Designing a nanobody against an HTH asnC-type domain-containing protein

The target, an HTH asnC-type domain-containing protein: MDKFDWQIIQALQRNGRLTNQEIGDTIGLSASQCSRRRQVLEQKGIILGYTARILPQALGIQVMAMVHVNLSTHGAVSKQAFQDLIECEDQIQEAFSLSGDADYMLKVVAENLEQLSHFVTERLLACDFIGHIKSYIVLKNFKQTNQIMIKPKFS

The starting nanobody, numbered sequentially along the chain: QVQLVESGGGLVQTGDSLRLSCAASGRTYIIVAMGWFRQAPGKERELVAAINFSSGKTYYADFAKGRFTISRDNAKNMLYLRMSSLKPEDTAVYYCAAARKSLYDYGPEDFDYWGQGTQVTVSS

All structures and binding outcomes here came from computational prediction, and none was measured in an assay.

1. I31V/F53K was predicted to be neutral, so the starting design remained the baseline. The pair shortened a hydrophobic side chain in CDR1 and replaced an aromatic ring in CDR2 with a positive charge. Neither design had a reliable placement on the target, leaving no contacts to compare.

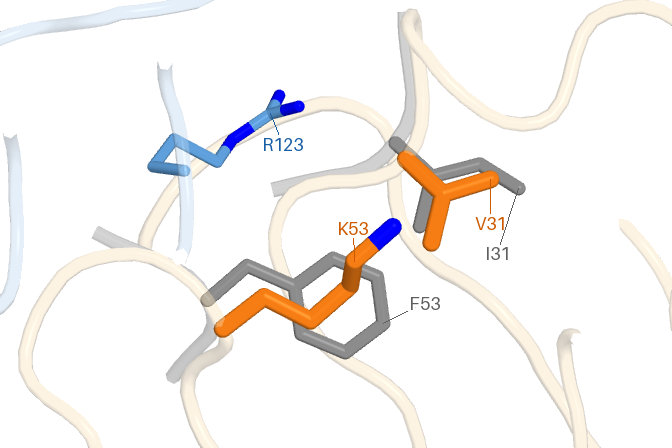
I31V/F53K near target Arg123, with old side chains in gray, new ones in orange and target residues in blue. Only one of the repeated predictions is pictured each time, with dashes for its possible hydrogen bonds; the text goes by what most predictions agree on, which may be fewer bonds.

2. V32D/G56P/S102E was predicted to be deleterious and was dropped. It added negative charges to CDR1 and CDR3 and put a rigid proline in place of a flexible CDR2 glycine. The binding mode stayed uncertain, so contacts could not explain the decline.

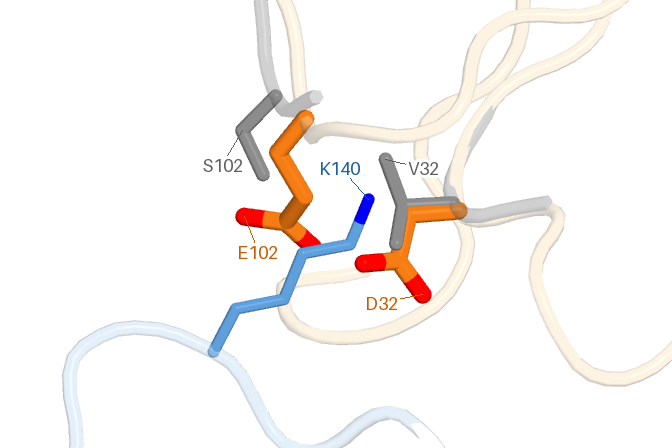
V32D and S102E near target Lys140, with the old binder laid onto the new pose.

3. The prediction for V32M/F53L/S54N was deleterious. CDR1 received a longer hydrophobic side chain, while CDR2 lost a ring and traded a hydroxyl for a larger amide. Without a dependable pose the cause was unclear, and the baseline stood.

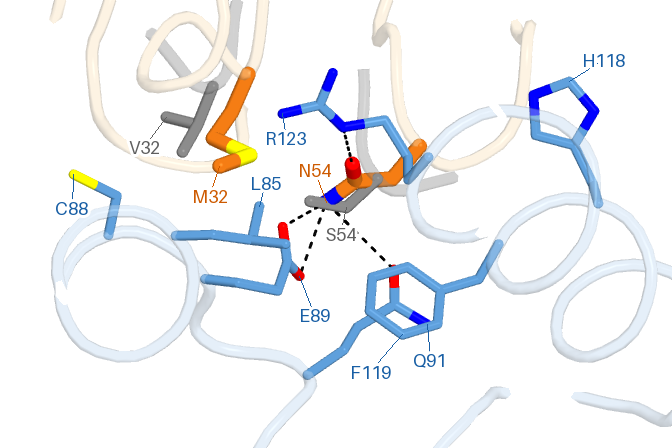
V32M and S54N beside target residues including Cys88, Glu89 and Phe119.

4. Y29E/K57R came out as deleterious in the prediction and was discarded. It exchanged a CDR1 aromatic for an acid and kept a positive charge in CDR2. The former was the bigger chemical change, but neither design docked convincingly enough to assign blame.

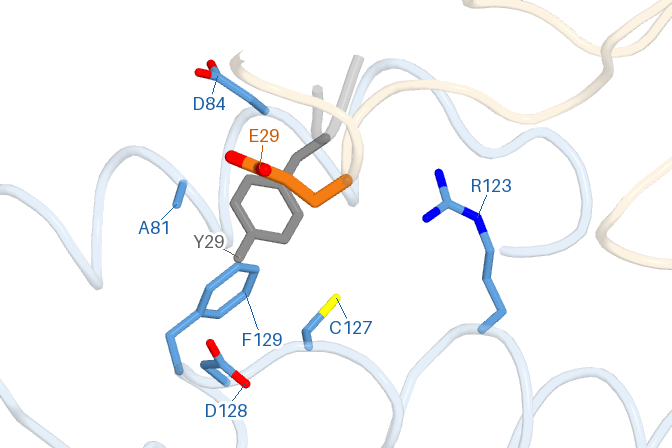
Y29E with target residues including Ala81, Asp84 and Phe129.

5. Y29F/S55R was predicted to be beneficial and became the baseline. A well-defined pose now appeared. In CDR1, the binder's Phe29 rested against target Ala81 and Phe129, and its backbone hydrogen-bonded to target Arg123. In CDR2, Arg55 only grazed target Gln91, Gln115 and His118. A ring without tyrosine's hydroxyl plausibly suited the nonpolar Ala81/Phe129 patch, although neither substitution was tried alone.

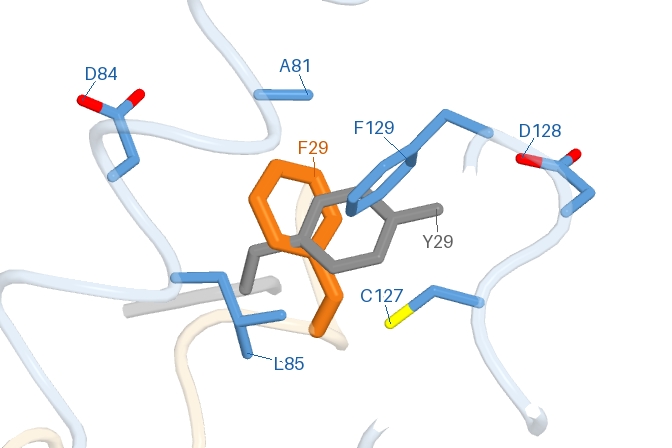
Y29F among target residues including Ala81, Leu85 and Phe129.

6. R27Q/S54G/R55E was predicted to be strongly deleterious and was rejected. In the baseline, CDR1 Arg27 formed a salt bridge with target Asp84, while CDR2 Ser54 hydrogen-bonded to target Glu89 and lay against Phe119. The variant had no trustworthy pose. Removing Arg27's charge and Ser54's hydroxyl could each have hurt, as could turning the lightly engaged Arg55 into an acid near an acidic stretch of the target.

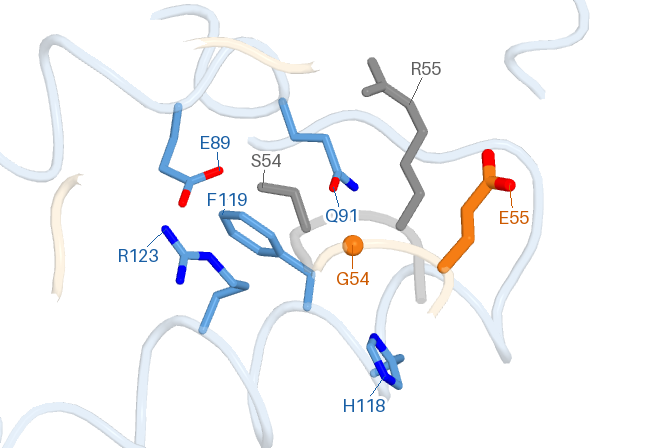
S54G and R55E near target residues including Glu89, Gln91 and Phe119.

7. For F53Q/S54Y, the predicted effect was severely deleterious, and the baseline was kept. The binder's Phe53 had made a backbone hydrogen bond to target His118, next to Ser54's contacts with target Glu89 and Phe119. With both CDR2 residues changed, the pose became uncertain. Glutamine could in principle make the same backbone bond, so the loss of a hydrophobic side chain or crowding by tyrosine seemed likelier causes.

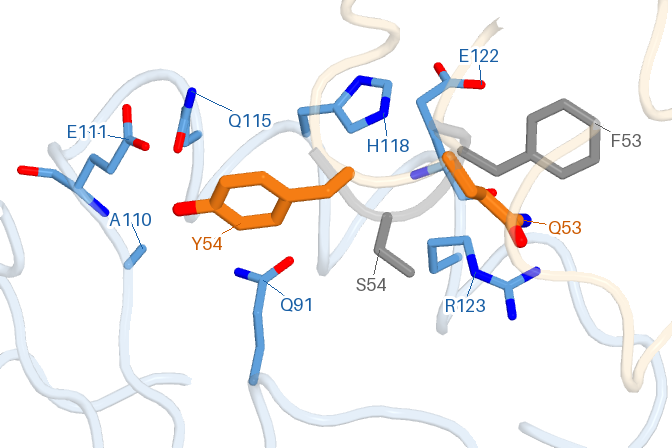
F53Q/S54Y laid onto the earlier design's pose, near target residues including Gln91, Gln115 and His118.

8. S54Y/S102K was also predicted to be strongly deleterious and was not kept. Besides replacing Ser54, it removed CDR3 Ser102, which had touched and hydrogen-bonded to target Asp90. Lysine might have complemented that acid, but no reliable pose survived. Tyr54 was common to this round and the previous one, suggesting, without proving, that the space by target Glu89 and Phe119 was too tight for a ring.

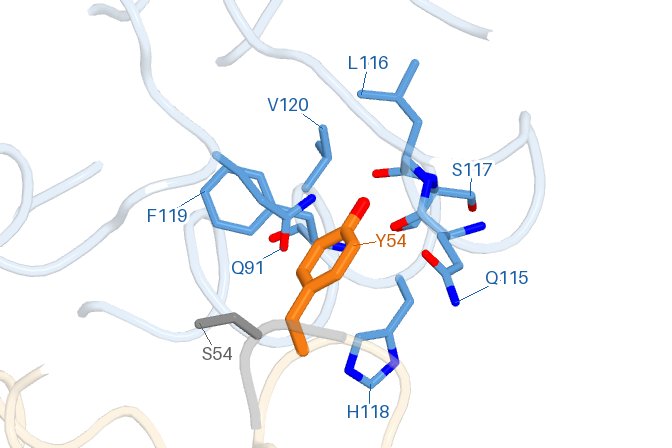
S54Y laid onto the earlier design's pose, near target residues including Gln91, His118 and Phe119.

9. F53L/G56N was predicted to be highly beneficial, and both CDR2 substitutions were carried forward. Leu53 preserved the backbone hydrogen bond to target His118. Gly56 had also bonded to His118 through its backbone, whereas Asn56 lay against that residue instead. The binder's Ser54 gained a hydrogen bond to target Arg123. The loop may have settled into a better fit, but the credit belonged to the pair, since F53L had also been part of the deleterious combination in round 3.

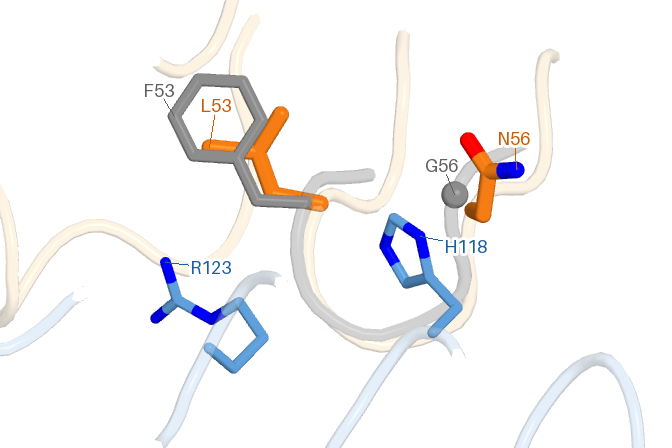
F53L/G56N with target His118 and Arg123.

10. R100K/G107L, both in CDR3, was predicted to be neutral, leaving the baseline unchanged. Lys100 kept the positive charge and merely brushed target Cys88, as arginine had. Position 107 made no consistent target contact as either glycine or leucine, which probably explained why the added bulk mattered little.

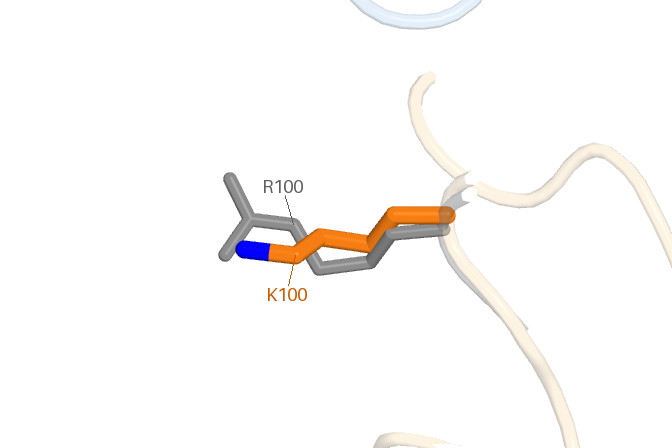
R100K, with no target residue close enough to be drawn.

11. I31L/R100G had a deleterious predicted effect and was set aside. In CDR1, Leu31 retained isoleucine's backbone hydrogen bond to target Arg123, and in CDR3, Gly100 still skimmed target Cys88. The visible loss lay elsewhere, in the bond from binder Ser54 to Arg123. Altered branching or a more flexible CDR3 might have shifted the loops, but the substituted residues' own contacts offered no explanation.

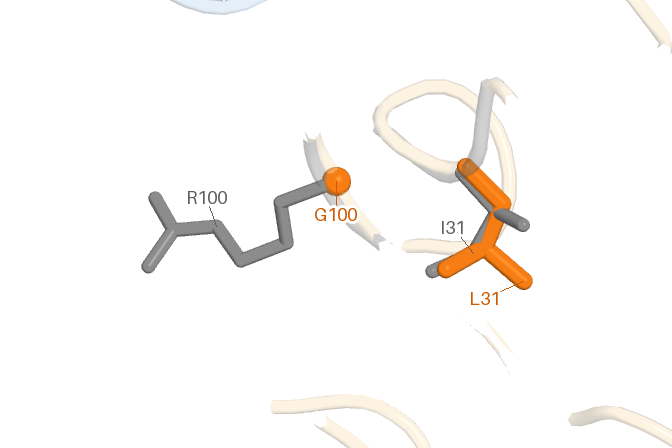
I31L/R100G, with no target residue near enough to appear.

12. V32I/L53P/S54A was predicted to be heavily deleterious, so the baseline held. The binder's Val32 had sat against target Cys88, Leu53 had bonded to His118, and Ser54 had bonded to Glu89 and Arg123 while touching Phe119. The variant could not be placed with confidence. Alanine lacks serine's hydroxyl, proline restricts the backbone and has no amide hydrogen, and isoleucine adds bulk, so any of them could have contributed.

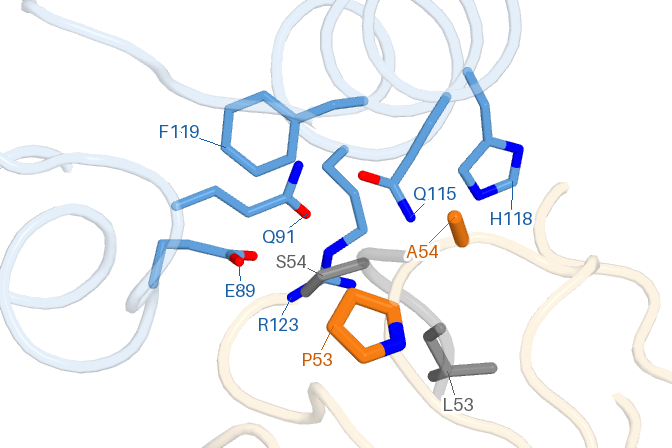
L53P and S54A laid onto the earlier design's pose, near target residues including Glu89, His118 and Phe119.

13. N52D/R100K/Y104P was predicted to be beneficial and became the new baseline. Neither position 52 in CDR2 nor 104 in CDR3 contacted the target consistently, before or after, and Lys100 stayed marginal at target Cys88. The contacts did not account for the gain, though an effect on loop shape was conceivable. Binder Ser54 even lost its bond to target Arg123, so that bond was apparently dispensable and an incomplete explanation for rounds 9 and 11.

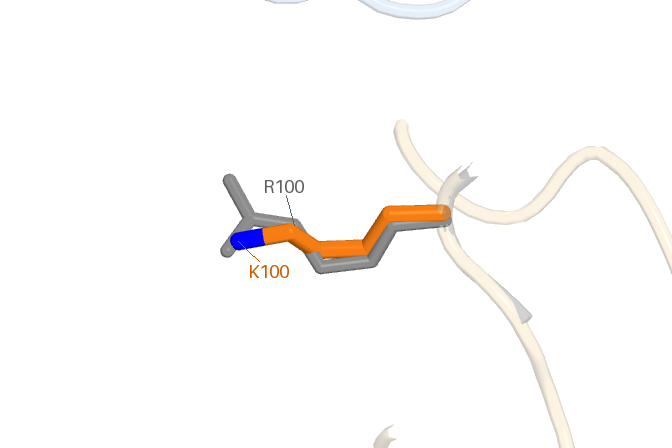
R100K, shown without target residues because none is close enough.

14. R55Y/K57R, both in CDR2, was predicted to be strongly deleterious and was rejected. By this stage, the binder's Arg55 formed a salt bridge with target Asp90 and lay along Gln91 and Gln115. Tyr55 kept the glutamine contacts and added a backbone hydrogen bond to Gln115, but lost the salt bridge. Arg57 paired with target Glu111, as lysine had. Elsewhere, binder Ser102 gained a hydrogen bond to Asp90, while Ser54 lost contact with target Phe119. The bulkier residues may have displaced the loop.

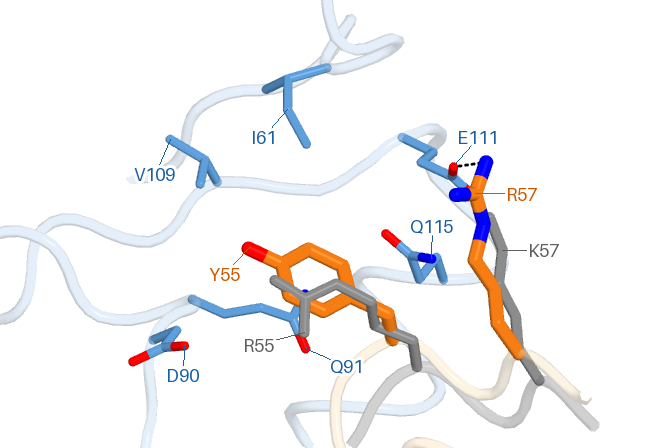
R55Y/K57R with target residues including Asp90, Gln91, Glu111 and Gln115.

15. The predicted effect of R55L/G107L was neutral, and the baseline stayed. Leu55 gave up the salt bridge to target Asp90, kept its contact with Gln91 and made a backbone hydrogen bond to Gln115. Binder Ser54 regained its bond to target Arg123, and Leu107 again had no steady partner. Position 55 thus seemed able to do without a charge, which pointed to the tyrosine ring or K57R, more than the lost salt bridge, as the trouble in round 14.

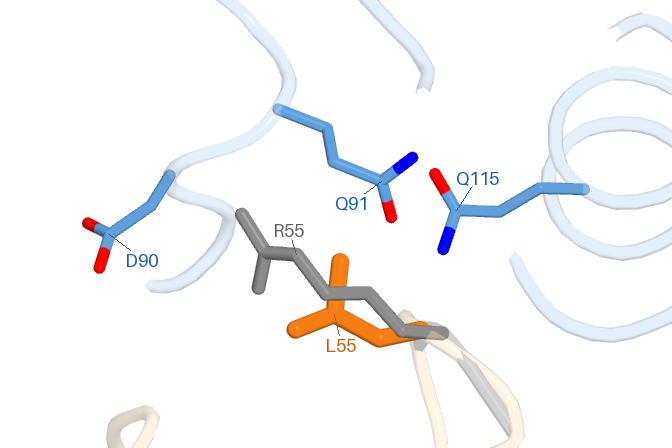
R55L beside target Asp90, Gln91 and Gln115.

16. I30G/L53I was predicted to be severely deleterious and was discarded. CDR1 Ile30 had only lightly touched target Asp84 and Cys88, and CDR2 Leu53 had supplied the backbone bond to target His118. The variant lacked a credible pose. Glycine may have loosened CDR1, or isoleucine's branch close to the backbone may have distorted CDR2, but the two effects could not be separated.

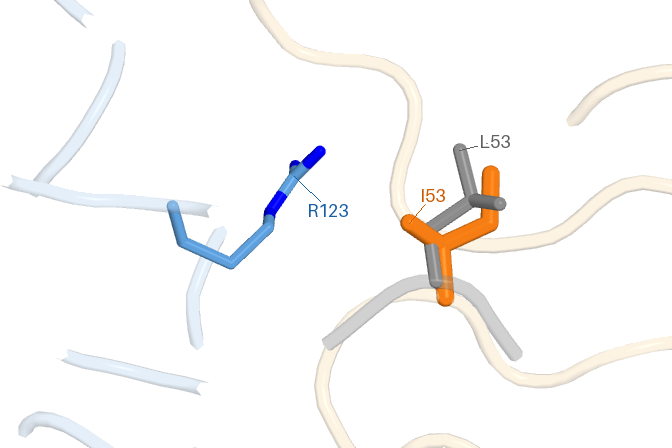
L53I near target Arg123.

The best design was the round 13 baseline, carrying Y29F/N52D/F53L/S55R/G56N/R100K/Y104P. It was predicted to be far better than the start, with a confidently modelled interface.

Its sequence: QVQLVESGGGLVQTGDSLRLSCAASGRTFIIVAMGWFRQAPGKERELVAAIDLSRNKTYYADFAKGRFTISRDNAKNMLYLRMSSLKPEDTAVYYCAAAKKSLPDYGPEDFDYWGQGTQVTVSS

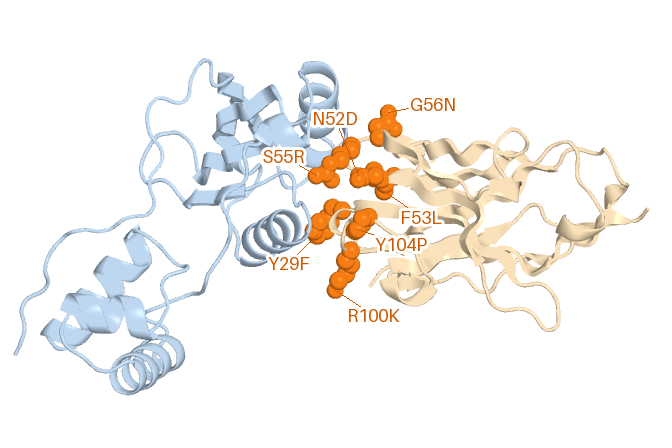
The final complex, with the target in pale blue, the binder in pale orange and side chains that differ from the start as orange spheres.

The predictions favored a binder that gripped this partly helical, partly acidic surface mainly through CDR1 and CDR2. In CDR1, that meant a positive Arg27 opposite target Asp84, a nonpolar aromatic Phe29 against Ala81 and Phe129, and a compact Val32 on Cys88. The backbones of binder residues 29 and 31 bonded to target Arg123.

In CDR2, the favored arrangement had Leu53 and Asn56 at target His118, a small hydroxyl-bearing Ser54 by Glu89 and Phe119, and a positive Lys57 facing Glu111. Binder position 55 accepted arginine or leucine beside target Gln91. Framework Asn74 also hydrogen-bonded to target Glu122, but was never varied. CDR3 contributed little direct contact in the final design.

The predictions disfavored combinations that replaced Ser54, put proline or isoleucine at 53, placed an acid at 29, 32 or 55, paired Tyr55 with Arg57, or introduced glycine at 30 or 100. Because every substitution came with at least one other, these were cautions about combinations, with the evidence most consistent for keeping Ser54.